The starting design is a 76-residue minibinder that sits against its target, an IPT/TIG domain-containing protein from Boletus, mainly through its first and fourth strands.

Target sequence: MFAKLSALALFLASAAAQSTITVPDQADWGDVILVKFGGFVKDVFGGNVNVDLILTGMNTPQTYLIGYQTPVYSGVIKVVLPYVVDQGAQYQLVAANLNEGYDYARSNIITVN

Starting design: DDEITARIPAPAAADVDIAVDSDNGTRYVRVRVGDSNVIVLLPGVDDDAPIDASAEEEVRDGRPVLRLTIRWRRRR

Modelled complex:
């Protein structure tokens, strides 16, 4: 059972409000979802920004690290939701740097069934 | 060897429970600290591959955190 990553994200979230993540309002576990990333730029050498992708429970204590050091850019990216046996719950997708304890952005709320 | 490092906010001297398990063919590490339950999915790691997971207390910016390190070996 995941803790709320809210403690990690709350710890650092207020400093990074200019980047955005948009997810569908609903999905099923195991789906491939289209995620829109805004304000994520490539580094000075044209490389992607690497982020940790975390599905953080809003009404469940569970938090899933679903992508470690995942390259992202501004635009629409396919993200695979893991297949887990879980009840329908509300989450946010968080882009973070877990090694440094820093959040880049949080999505709108998604219900995953 | 592949490695994940993560810093998780945690109370000082919190009880930490780390477990390595599998669900539906996917290996994962479950870390329970205080009321926090963090699941780190490790797709593509063999069911019987050794996974080394450990945690150390740190203070970061005056706040207690748990530094989680997860390593698994590749053949080399």
């Amino acid at each position: 059972m995941f803790a709320k990553l809210s403690a990690l994200a709350l710890f650092l979230a207020s400093a990074a409000a200019q980047s955005t993540i948009t997810v569908p309002d609903q999905a099923d576990w195991g789906d491939v979802i289209l995620v829109k990333f805004g304000g994520f730029v490539k580094d000075v050498f044209g490389g992607n920004v690497n982020v940790d992708l975390i599905l953080t429970g809003m009404n469940t204590p569970q938090t899933y690290l679903i992508g470690y050091q995942t390259p992202v850019y501004s635009g629409v990216i396919k993200v695979v939701l893991p297949y887990v046996v879980d009840q329908g719950a509300q989450y946010q997708l968080v882009a973070a740097n877990l090694n440094e304890g820093y959040d880049y952005a949080r999505s709108n709320i998604i219900t995953v069934n | 060897d592949d490695e994940i490092t993560a810093r998780i906010p945690a109370p000082a001297a919190a009880d930490v429970d780390i477990a390595v398990d599998s669900d539906n063919g996917t290996r994962y590490v479950r870390v329970r600290v205080g009321d926090s339950n963090v699941i780190v999915l490790l797709p593509g790691v063999d069911d019987d591959a050794p996974i080394d997971a450990s945690a150390e207390e740190e203070v970061r910016d005056g706040r207690p955190v748990l530094r989680l390190t997860i390593r698994w070996r590749r053949r080399r």

On binder strand 4, I39 pairs its backbone with target T63 and L65, while L41 rests on target P82. Strand 1 runs past target Y68, L98 and N99, and binder R60 forms a salt bridge with target E100. Every structure and outcome here is computed, not measured.

## Design 1

Q: Binder I39 lies against target Y64, and loop residue N24 against target Y83; A19 and T26 make no steady contact. What does A19T+N24R+T26Q+I39F do?

A: Predicted affinity rises sharply, and this becomes the current lead. F39 keeps the backbone pairing and covers target Q62 as well as Y64, while R24 grazes target W29 and Y83. The broad ring may suit this strand surface, though its effect is not isolated.

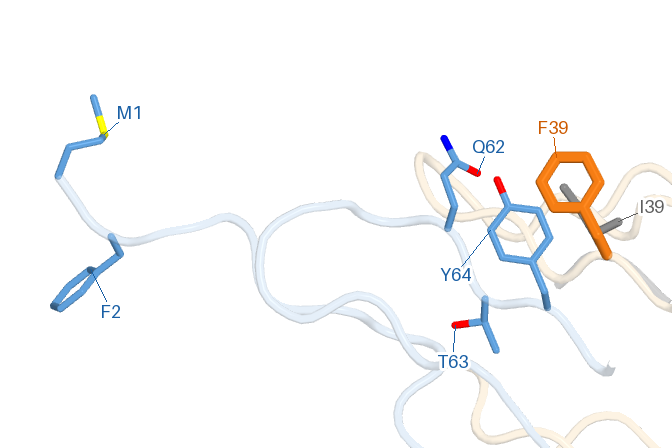
I39F, with the old side chain gray, the new one orange, and target Q62, T63 and Y64 blue. These views use one predicted model apiece and draw its polar contacts as dashes; the description keeps to bonds found in a majority of the models.

## Design 2

Q: Binder E3 and I4 meet target Y68, L41 contacts target I66 and P82, and R60 pairs with target E100. How does E3P+I4V+L41K+R60K fare?

A: It is a far poorer predicted binder, with no reliable placement. Putting charged lysine into a hydrophobic patch is one plausible cost.

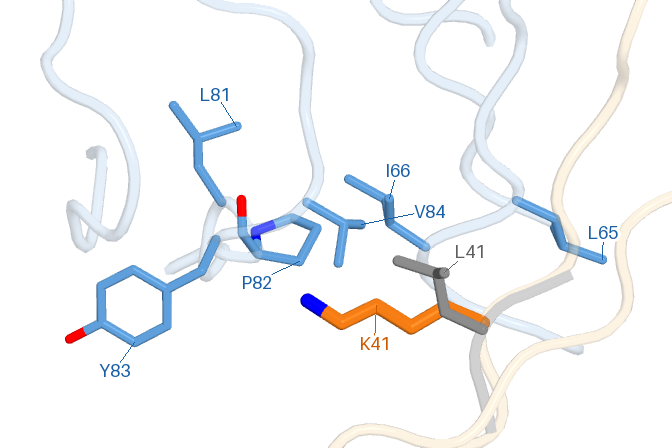
L41K overlaid on the earlier pose, near target I66 and P82.

## Design 3

Q: Binder T5 touches target Y68 and N99, S36 grazes target P61, and F39 covers target Q62 and Y64; A10 has no steady partner. What follows from T5N+A10M+S36M+F39L?

A: Predicted affinity falls steeply. No dependable complex emerges, so blaming the lost ring remains an inference.

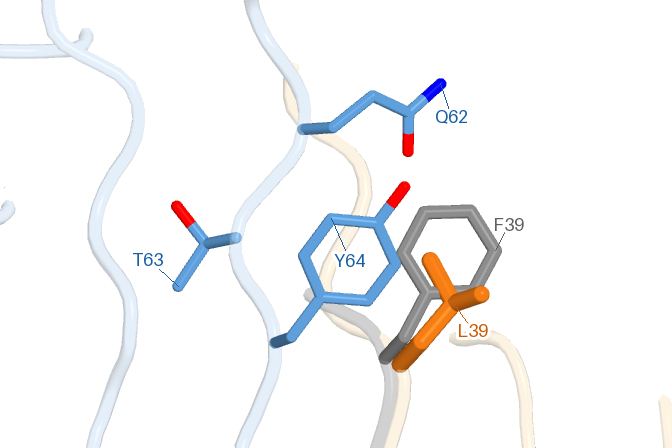
F39L beside target Q62, T63 and Y64.

## Design 4

Q: A6I+A13G+F39Q+R60F alters a loop alanine without steady contacts, plus the partners of target L98 (A6), Y64 (F39) and E100 (R60). What happens?

A: This is a much poorer predicted binder, and it sits differently. I6 meets target Y64, Q39 target L65, and F60 target V85. Polar glutamine may anchor strand 4 less well than phenylalanine.

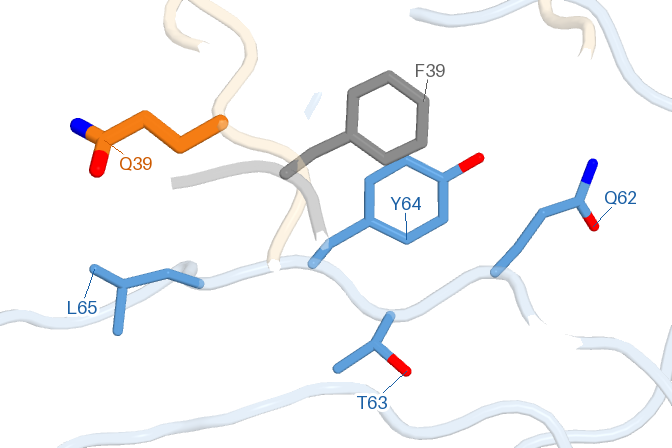
F39Q with target Q62 through L65.

## Design 5

Q: Binder R7 hydrogen-bonds to target L98 and N99, and N37 on strand 4 to target P61, Q62 and T63. Where does R7I+N37Q take predicted affinity?

A: It falls sharply. Both positions keep their backbone pairing, but I7 loses the hydrogen bonds to target N99, and Q37 the one to target Q62. These polar links probably depend on side chains of suitable reach and chemistry.

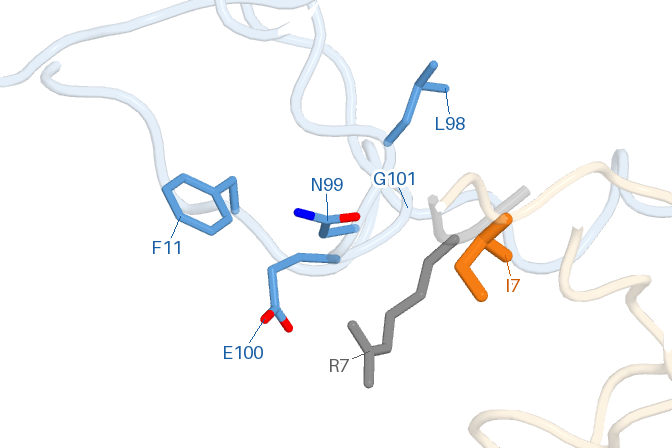
R7I near target L98, N99 and E100.

## Design 6

Q: Binder A6 touches target L98, while L41 lies against target I66 and P82. What is the effect of A6I+L41I?

A: Predicted affinity rises, and both changes enter the current lead. I41 keeps leucine's contacts, and I6 reaches target L65, Y68 and L98, although R7 loses its bonds to the target backbone. Fuller hydrophobic packing likely helps, which suggests that A6I suffers from its companions in design 4.

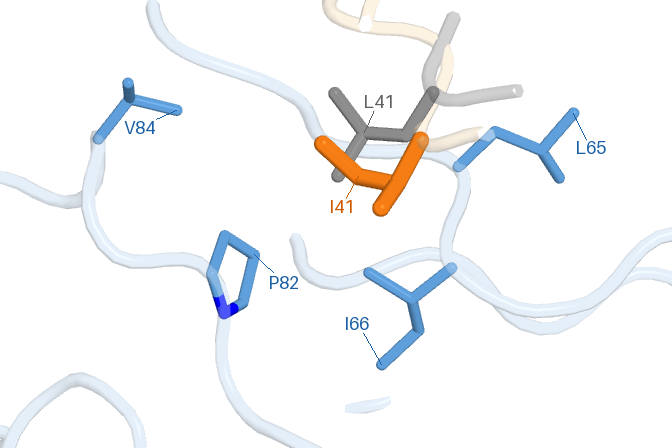
L41I beside target L65, I66 and P82.

## Design 7

Q: Binder R7 bonds to target N99, R24 rests on target W29 and Y83, and I41 on target I66 and P82. How does R7Q+R24K+I41N compare?

A: It is a far poorer predicted binder and cannot be placed with confidence. Asparagine, like lysine earlier, may be too polar for position 41.

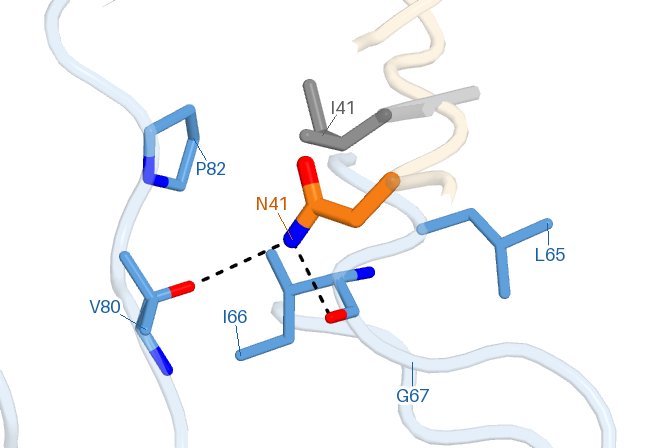
I41N near target I66 and P82.

## Design 8

Q: On strand 4, S36 skims target P61, and F39 now contacts target Y64 and V84. What does S36F+F39L bring?

A: Predicted affinity falls a long way, leaving no trustworthy pose. Both designs containing F39L also enlarge position 36, so the lost ring and the added bulk cannot be told apart.

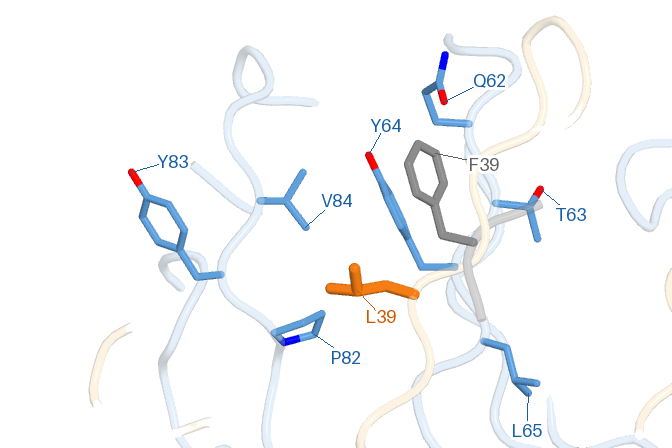
F39L with target Q62, Y64 and V84.

## Design 9

Q: Binder I4 leans on target Y68, V40 brushes target L65, and I8 lacks a steady contact. What comes of I4L+I8T+V40A?

A: The result is a poorer predicted binder. L4 still meets target Y68, but T5 and I6 lose their contacts with it as I41 and P43 gain some. Strand 1 may be less well seated.

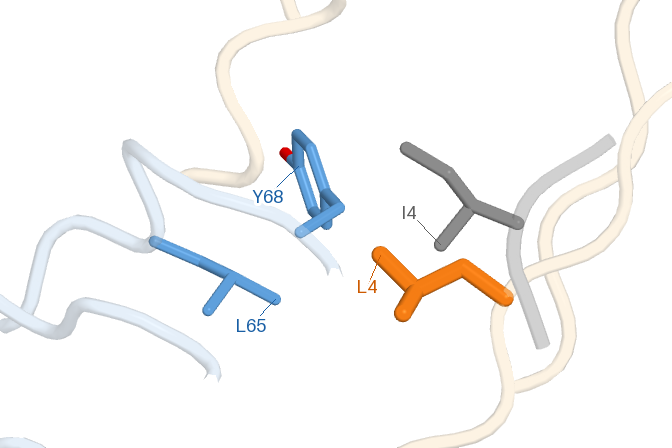
I4L beside target L65 and Y68.

## Design 10

Q: Binder T5 bonds through its backbone to target Y68 and N99, F39 covers target Y64 and V84, and V65 has no steady partner. How does T5Q+F39T+V65I do?

A: Predicted affinity falls. T39 retains the strand pairing and target Y64 but not V84; Q5 loses target N99, and N37 its backbone bond to target P61. Threonine probably covers too little surface.

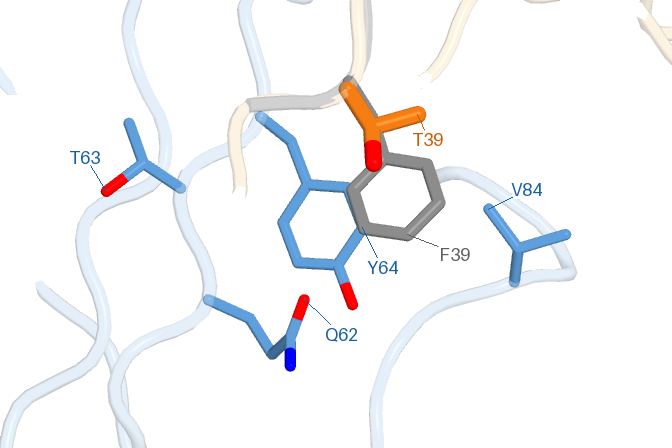
F39T near target Y64 and V84.

## Design 11

Q: Binder T5 bonds to target Y68 and N99, R60 on strand 5 now bonds to target N99, and D23 on strand 2 touches target Y83 and V84. What about T5R+D23E+R60F?

A: This better predicted binder becomes the current lead. R5 keeps the bond to target Y68, E23 reaches target V85, F60 lies against target E100, and R7 regains its bonds to the target backbone. The gain may be shared, and position 60 apparently needs no positive charge.

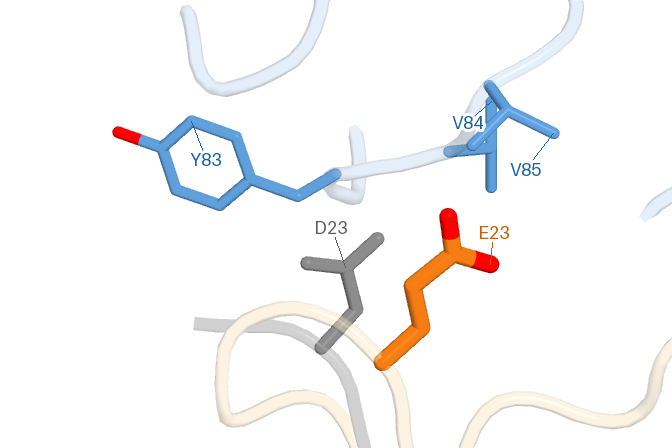
D23E beside target Y83, V84 and V85.

## Design 12

Q: Binder I4 and I6 flank target Y68, I8 grazes target F11, and F39 covers target Q62 and Y64. What does I4T+I6T+I8T+F39V do?

A: Predicted affinity falls heavily, and no convincing complex forms. Both main strands give up hydrophobic surface, a likely cause.

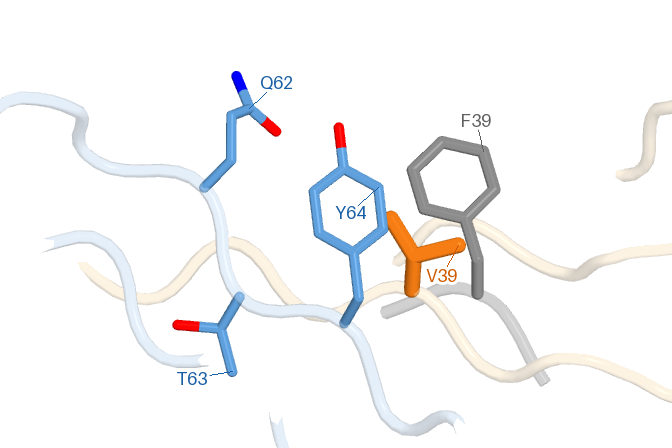
F39V with target Q62, T63 and Y64.

## Design 13

Q: Binder I6 and I41 share target L65, R7 bonds to target L98 and N99, and P9 rests on target F11. How does I6V+R7M+P9W+I41V turn out?

A: It is a much poorer predicted binder, of uncertain placement. The valines may underfill the hydrophobic patch, though losing arginine or adding bulky tryptophan could also matter.

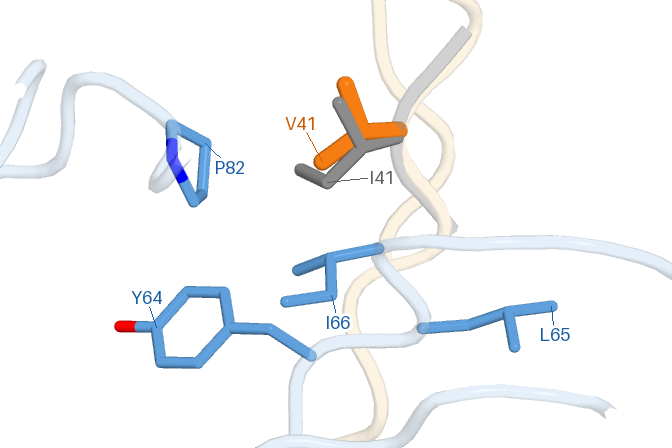
I41V overlaid on the earlier pose, near target L65, I66 and P82.

## Design 14

Q: E3M+R7V+P9Y+N37H replaces residues that meet target Y68 (lightly), N99, F11 and Q62, respectively. Which way does predicted affinity move?

A: It falls steeply, with no reliable pose to inspect. As in design 5, disturbing the hydrogen bonds of R7 and N37 is a possible reason.

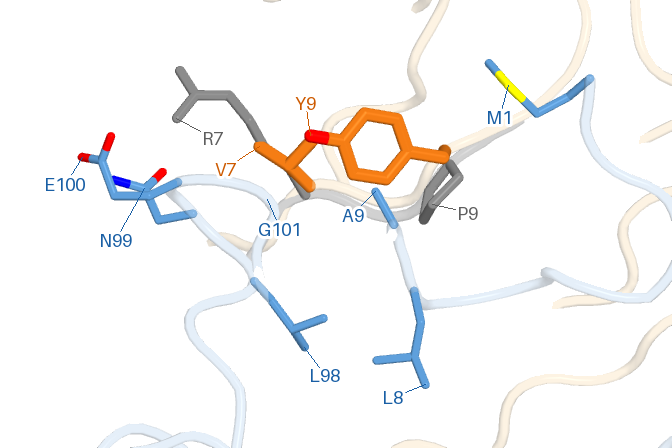
P9Y and R7V with target L8, L98 and N99.

## Design 15

Q: Binder E23 contacts target V85, D35 brushes target P61, S36 meets target L5, and F60 lies on target E100. What results from E23A+D35M+S36N+F60Q?

A: A poorer predicted binder results. A23 only grazes target Y83, M35 and N36 skim target P61, and Q60 bonds to the backbone of target N99. Lost packing may explain this, along with lost bonds from R7 to target L98 and from R67 to target N99.

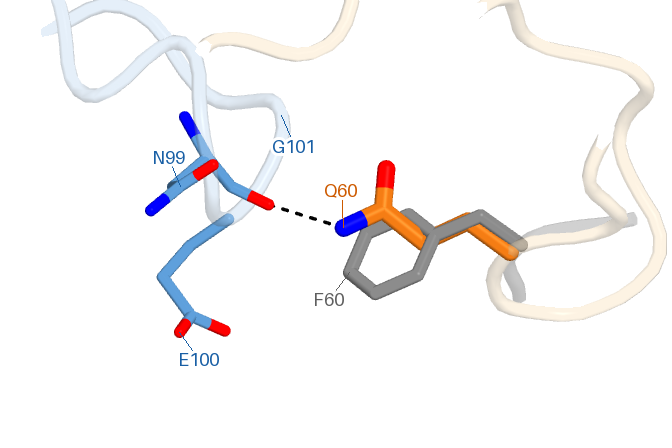
F60Q beside target N99, E100 and G101.

## Design 16

Q: Binder I8, D35 and V38 lightly touch target F11, P61 and T63, respectively, and S36 rests on target L5. How does I8W+D35L+S36F+V38E fare?

A: Predicted affinity falls sharply, and the binder finds no dependable position. Large rings or the new charge at position 38 may fit badly, but no contacts are available to confirm it.

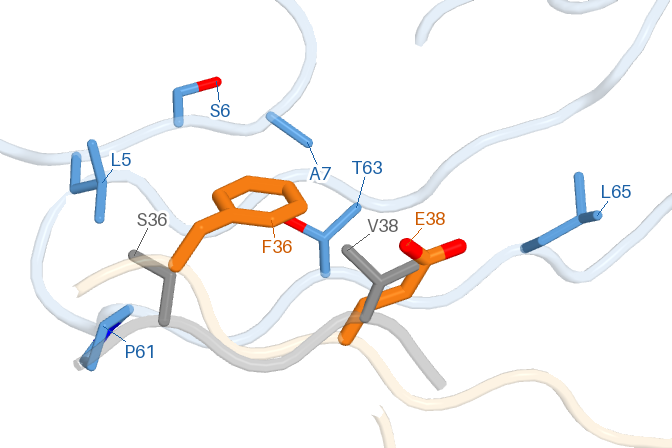
S36F and V38E overlaid on the earlier pose, near target L5, P61 and T63.

## What the target wants

The best overall is design 11, a far better predicted binder than the start, with a confidently modelled interface. It carries T5R+A6I+A19T+D23E+N24R+T26Q+I39F+L41I+R60F.

Final design: DDEIRIRIPAPAAADVDITVDSERGQRYVRVRVGDSNVFVILPGVDDDAPIDASAEEEVFDGRPVLRLTIRWRRRR

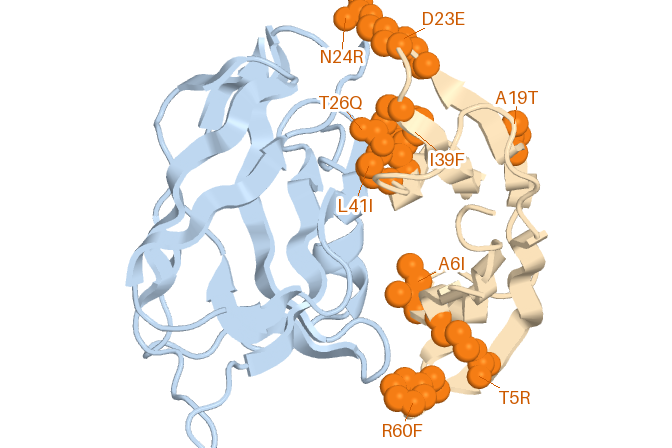
The final complex, with the target pale blue, the binder pale orange, and side chains that differ from the start as orange spheres.

The predictions favor a binder whose strand 4 pairs its backbone with target P61, T63 and L65. Along it, they favor asparagine at 37 to bond with target Q62, phenylalanine at 39 over target Q62 and Y64, and hydrophobic isoleucine at 41 against target I66 and P82. On strand 1, they favor isoleucines at 4 and 6 for the patch formed by target L65, Y68 and L98, with arginine at 7 bonding to target L98 and N99. At the edges, binder P9, E23 and F60 rest on target F11, V85 and E100.

Changes to avoid are replacing F39, R7 or N37, putting polar or smaller side chains at 6 or 41, and adding bulk at 36. Each accompanies lower predicted affinity, though always alongside other changes, so its individual role is inferred.